Single substitutions in a nanobody designed against a DjlA N-terminal domain-containing protein

The target is a co-chaperone DjlA N-terminal domain-containing protein from Betaproteobacteria: MMRPYPPNSAEAIARLLAMFLVTDGEMDHHEIEALEELNAYEVLGLGRKQFMDVLISYCDDISDEADEQDGTIHLIDKQRIDNLLTDVTDRSRRILACALAIDVTKSDGQISDPEMALLRYMMDSWEITLEDIENEFVRQ

The starting binder is a 116-residue nanobody (VHH): QVQLVESGGGLVRTGGSLRLSCAASGSNLVFYILKWYRQAPGLQREWIATIYPLGPAEYASSVEGRFTGSRENEETVYLYLNNLEPEDTAVYYCEVTHVFTKKTYWGQGTQVTVSS

The predicted pose of the binder on its target:
Amino acid sequence: MMRPYPPNSAEAIARLLAMFLVTDGEMDHHEIEALEELNAYEVLGLGRKQFMDVLISYCDDISDEADEQDGTIHLIDKQRIDNLLTDVTDRSRRILACALAIDVTKSDGQISDPEMALLRYMMDSWEITLEDIENEFVRQ
Amino acid sequence: QVQLVESGGGLVRTGGSLRLSCAASGSNLVFYILKWYRQAPGLQREWIATIYPLGPAEYASSVEGRFTGSRENEETVYLYLNNLEPEDTAVYYCEVTHVFTKKTYWGQGTQVTVSS
């Protein structure tokens, strides 16, 4: 039961980044500190505290989605992912979110298999290619 | 290269309103942090607003509550100036900085004059 955010909002995209941070079952200071180095806060227009509030809220919300029969918390859930992806409807903001997700997942020098699968799923669902992302760098 | 054109300036009476625009032909401003500045005669440029790609705008205390920034589309950003005072008289500039390359571009400015 995910709390709502306005479509295309900074919080909606920050929550997608939070999903990437927790995908492999670990959330550590190294990944969180990397966000400060990647300028993600300036793009989002959120400070560190506001981003942490989104991240904590995400963790709380997925904990509330624990399996009623066995209490299991699913870090990867297709229905949840699909619902979160509907929060970003603007194509340019989808490209921006994909670029930020790539930066976040690469911050420790290696993209894990679950993170890569999630990234591919998000890009496929939104019909965004690596070329689409690269074109925004070249156009400047 | 990004080419920015500000427009919408003019002469208004105290209490009046104007809508400024910052337009970038052929560039997608969603990937840029956009800032508004103004410069009154003989003074330094003053930051007045930042319009982020995603988050809420930020405003200088001198204009907060009276000025509102919004993104119209991928190439145009507006600054709505309400309840204008003579002290708001200045040339208004937009500046954009690309979020990934950090390259920065300025417009030529648009004159706002507020008469008493």

The site is mostly helical. On the target, I13, V43, L44, I95, L96, A99 and F137 provide nonpolar surface, alongside polar N39, E42, S92, R93 and E136 and loop residues such as G45. Residues are numbered sequentially along each chain, without an antibody numbering scheme. All structures, and all gains, losses and neutral effects, are computed rather than measured.

For Y52D, in CDR2, the model predicts greatly impaired binding relative to the starting design. Binder Y52 lies against target E42 and G45, whereas the variant cannot be placed reliably on the target. Aspartate removes the aromatic surface and would bring a negative charge near E42, either of which could explain the loss.

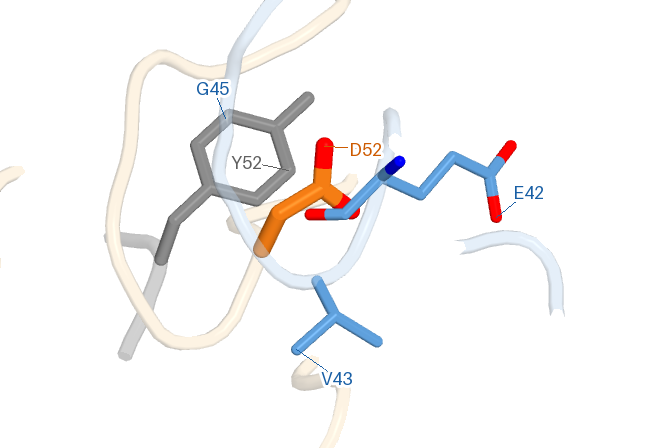
Close-up of Y52D, with the old side chain in gray, the new one in orange and target E42, V43 and G45 in blue. Only one of the repeated predictions is pictured each time, with dashes for its possible hydrogen bonds; only those that persist from model to model count as bonds in the text.

Carrying G55V, also in CDR2, the nanobody is predicted to bind far more weakly than the starting design. Binder G55 forms a main-chain hydrogen bond with the backbone of target L44. With valine, no dependable complex emerges. A branched side chain may crowd this close approach or disfavor a loop shape that glycine allows.

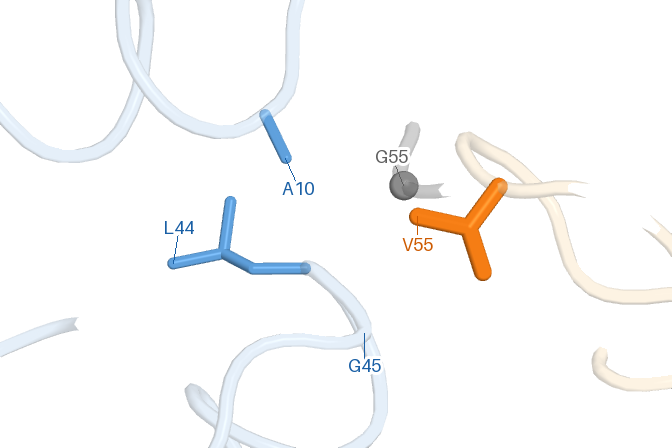
Close-up of G55V with target A10, L44 and G45.

Applied to CDR2, L54F is predicted to be highly beneficial for binding. Binder L54 sits among target A10, I13, L44, R93 and L96. Phenylalanine keeps all of these but A10 and also reaches N8 and V43, suggesting that the ring fills this largely nonpolar pocket more completely. Elsewhere, binder P53 gains contact with target L96, and binder K102 and the V99 backbone form hydrogen bonds to target N39. This variant becomes the best design so far.

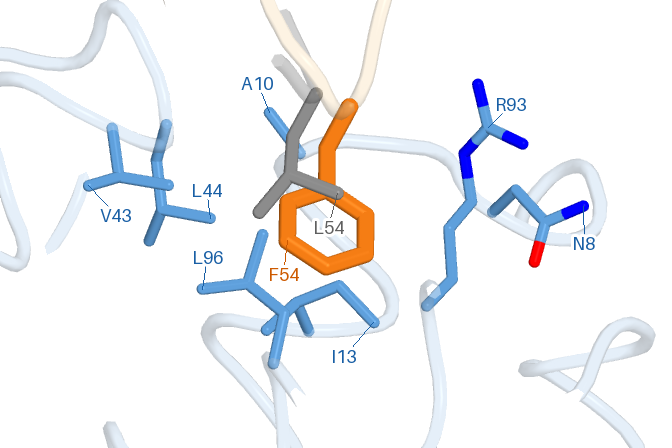
Close-up of L54F with target N8, A10, I13, V43, L44, R93 and L96.

Predicted affinity for the S27D variant, in CDR1, falls sharply relative to the L54F design. Binder S27 only grazes target R139, and aspartate forms a salt bridge with it. However, binder N28 loses its hydrogen bond to target S92, and binder V30 leaves target S92 and R93. The new ion pair may draw the loop away from more useful contacts.

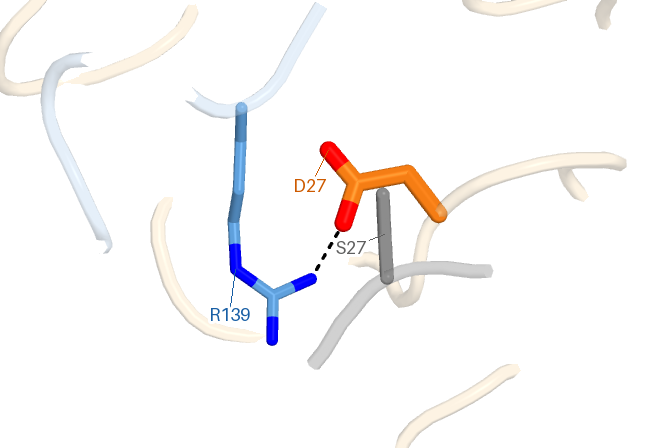
Close-up of S27D with target R139.

The computed effect of V30P on binding, judged against the best design so far, is a large reduction. Binder V30, in CDR1, rests on target S92 and R93, while proline retains only S92. Hydrogen bonds from binder N28 to target S92 and from binder H98 to the target E136 backbone also disappear. Proline restricts the main chain and lacks an amide hydrogen, so it plausibly distorts the loop.

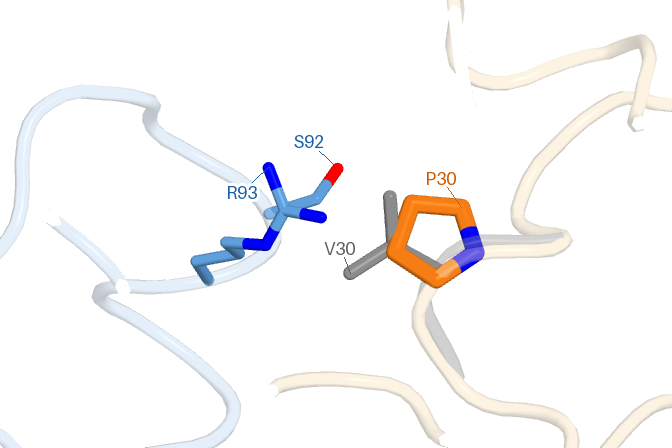
Close-up of V30P with target S92 and R93.

Predicted affinity is compromised by N28Y, in CDR1. Binder N28 hydrogen-bonds to target S92, whereas tyrosine lies against S92 and I95 without that bond. Contacts shift elsewhere too: binder F100 gains target L100, for example, but binder F31, Y52 and P53 lose target S92, G45 and V43, respectively. The added packing apparently does not repay these losses.

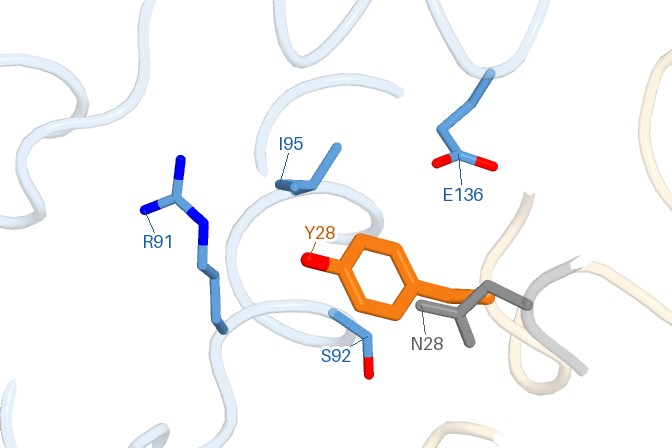
Close-up of N28Y with target R91, S92, I95 and E136.

For V99M, in CDR3, the model predicts severely impaired binding. Binder V99 touches target V43 while its backbone hydrogen-bonds to target N39. The methionine variant has no reliable binding geometry, so its contacts cannot be compared. One possibility is that the longer, more flexible side chain does not fit where compact valine does.

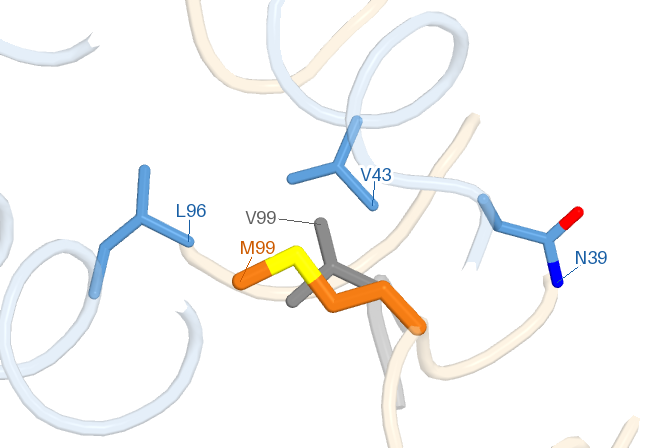
Close-up of V99M with target N39, V43 and L96.

Carrying N28H, the nanobody is expected to be a much weaker binder than the best design so far. Histidine still touches target S92 but, like tyrosine, fails to reproduce the hydrogen bond made by asparagine. Both results suggest that the small amide suits this position, although the contacts do not explain why histidine costs more.

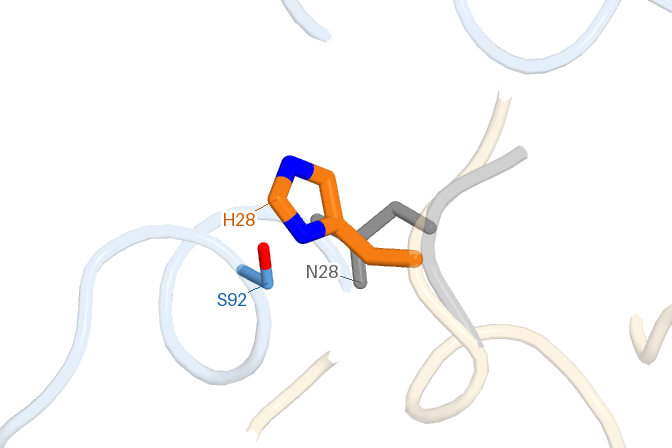
Close-up of N28H with target S92.

Applied to CDR1, F31I is predicted to be strongly detrimental to binding. The ring of binder F31 spans target S92, I95, L96 and E136, and with isoleucine the complex is no longer modelled with confidence. Hydrophobic character alone seems insufficient here, perhaps because a shorter side chain branched next to the backbone cannot cover the same surface.

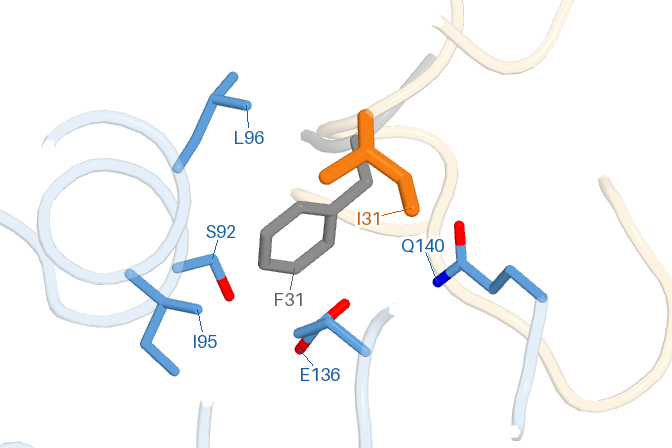
Close-up of F31I with target S92, I95, L96 and E136.

Predicted affinity for the E58K variant, in CDR2, goes up. Binder E58 makes only marginal contact with target G45, whereas lysine lies against it and donates a hydrogen bond to its backbone. An exposed carbonyl is a suitable partner for an ammonium group and a poor one for a carboxylate, which probably accounts for the gain. The best design so far is now L54F/E58K.

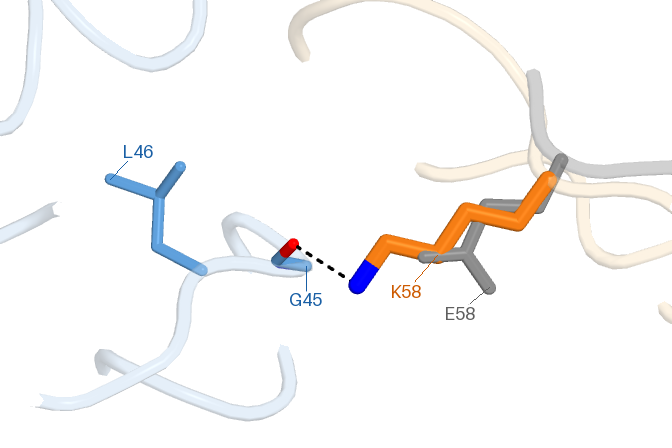
Close-up of E58K with target G45 and L46.

The modelled effect of the reversion F54L, judged against L54F/E58K, is a large reduction in binding. Leucine regains target A10 but gives up N8 and V43. Binder P53 loses target L96, binder K58 loses its hydrogen bond to target G45, and the backbone bond of binder G55 moves from target N8 to L44. The result supports a preference for the larger ring with either glutamate or lysine at binder position 58.

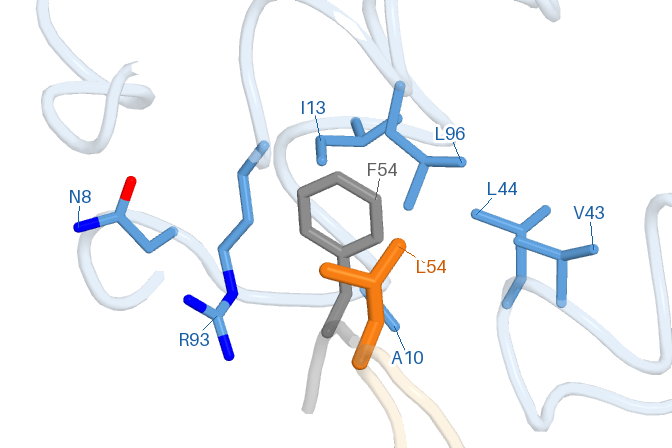
Close-up of F54L with target N8, A10, I13, V43, L44, R93 and L96.

Predicted affinity is improved by P56V, in CDR2. Binder P56 has no persistent contact with the target, while valine rests on target G45. Binder F54 now touches target A10 and forms a backbone-to-backbone hydrogen bond with it, as the bond between binder G55 and target N8 is lost. Besides adding a contact, replacing proline may free the loop to settle more favorably. The substitution is carried forward with L54F and E58K.

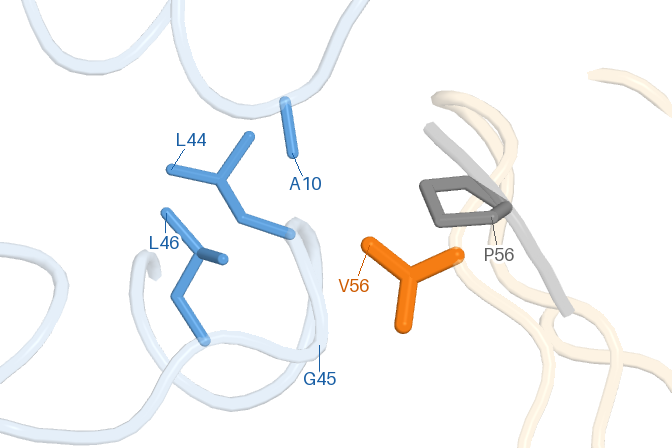
Close-up of P56V with target A10, L44, G45 and L46.

For Y105L, in CDR3, the model predicts essentially unaltered binding. Binder Y105 only brushes target Q140, and leucine makes no lasting contact, consistent with a peripheral position that contributes little. The substitution is not retained.

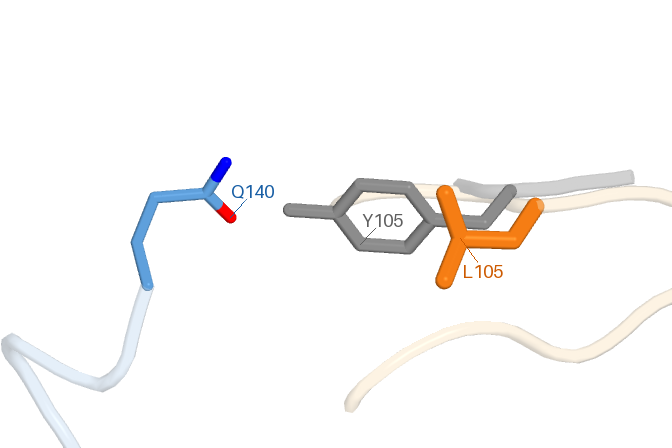
Close-up of Y105L with target Q140.

Carrying F31L, the nanobody is predicted to bind more weakly than the best design so far. Leucine keeps the contacts with target S92, L96 and E136 but does not reach I95. Despite some new packing elsewhere, binder N28 and V99 lose their hydrogen bonds to target S92 and N39, and binder K102 loses its salt bridge with target E42. As with isoleucine, a smaller aliphatic group appears to be an incomplete replacement for the ring.

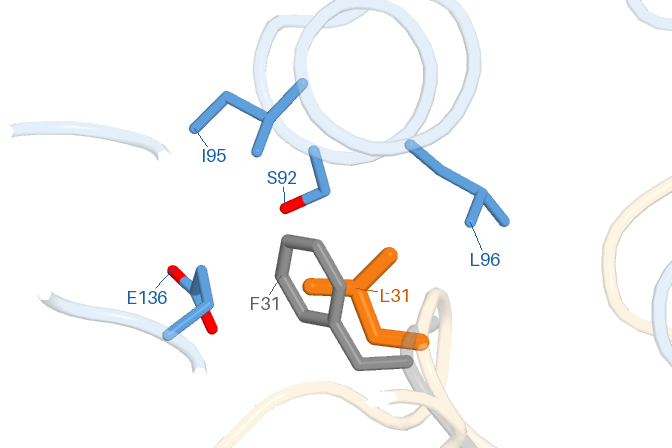
Close-up of F31L with target S92, I95, L96 and E136.

Applied to CDR2, P53V is predicted to be highly detrimental to binding. Binder P53 nestles against target V43 and L96, with its backbone hydrogen-bonded to target R93. The valine variant yields no trustworthy placement. In contrast to position 56, the proline ring here may both fit the target surface and hold the loop in a useful shape.

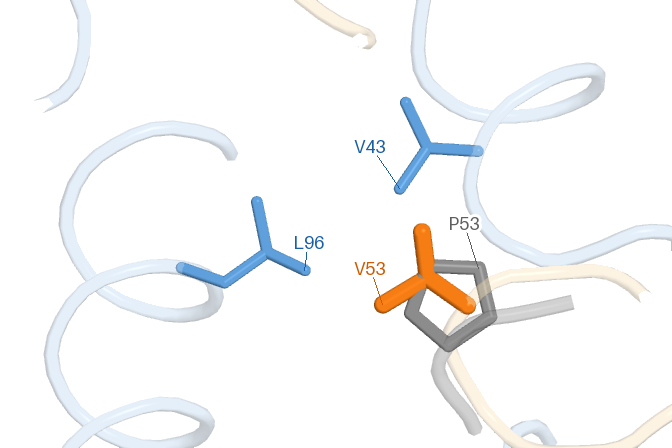
Close-up of P53V with target V43 and L96.

The best design overall is L54F/P56V/E58K, which has a confidently modelled interface and is predicted to bind far better than the starting nanobody: QVQLVESGGGLVRTGGSLRLSCAASGSNLVFYILKWYRQAPGLQREWIATIYPFGVAKYASSVEGRFTGSRENEETVYLYLNNLEPEDTAVYYCEVTHVFTKKTYWGQGTQVTVSS

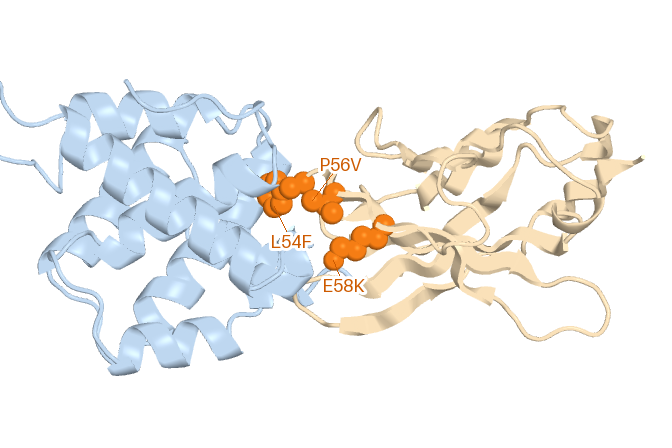
The whole final complex, with the target in pale blue, the binder in pale orange and the L54F/P56V/E58K side chains as orange spheres.

For this target, the predictions favor a binder that covers the nonpolar surface around target L96 with aromatic rings. Binder F54 occupies the pocket lined by target I13, V43, L44 and L96, and binder F31 spans target I95 and L96; at both positions phenylalanine outperforms the aliphatic residues tried. Binder F100 covers target L96, A99 and F137, although no variant tests it. Around these rings, the predictions favor aromatic Y52, rigid P53, glycine at 55 and compact valines at 30 and 99 of the binder.

At the margins, they favor valine at binder position 56 to rest on target G45, lysine at 58 to hydrogen-bond to the G45 backbone, and asparagine at 28 to hydrogen-bond to target S92. They disfavor aspartate at binder position 52, near target E42, proline at 30, and the bulkier side chains tried at 28, 55 and 99. They also disfavor aspartate at 27, where a peripheral salt bridge comes with the loss of CDR1 contacts to target S92 and R93.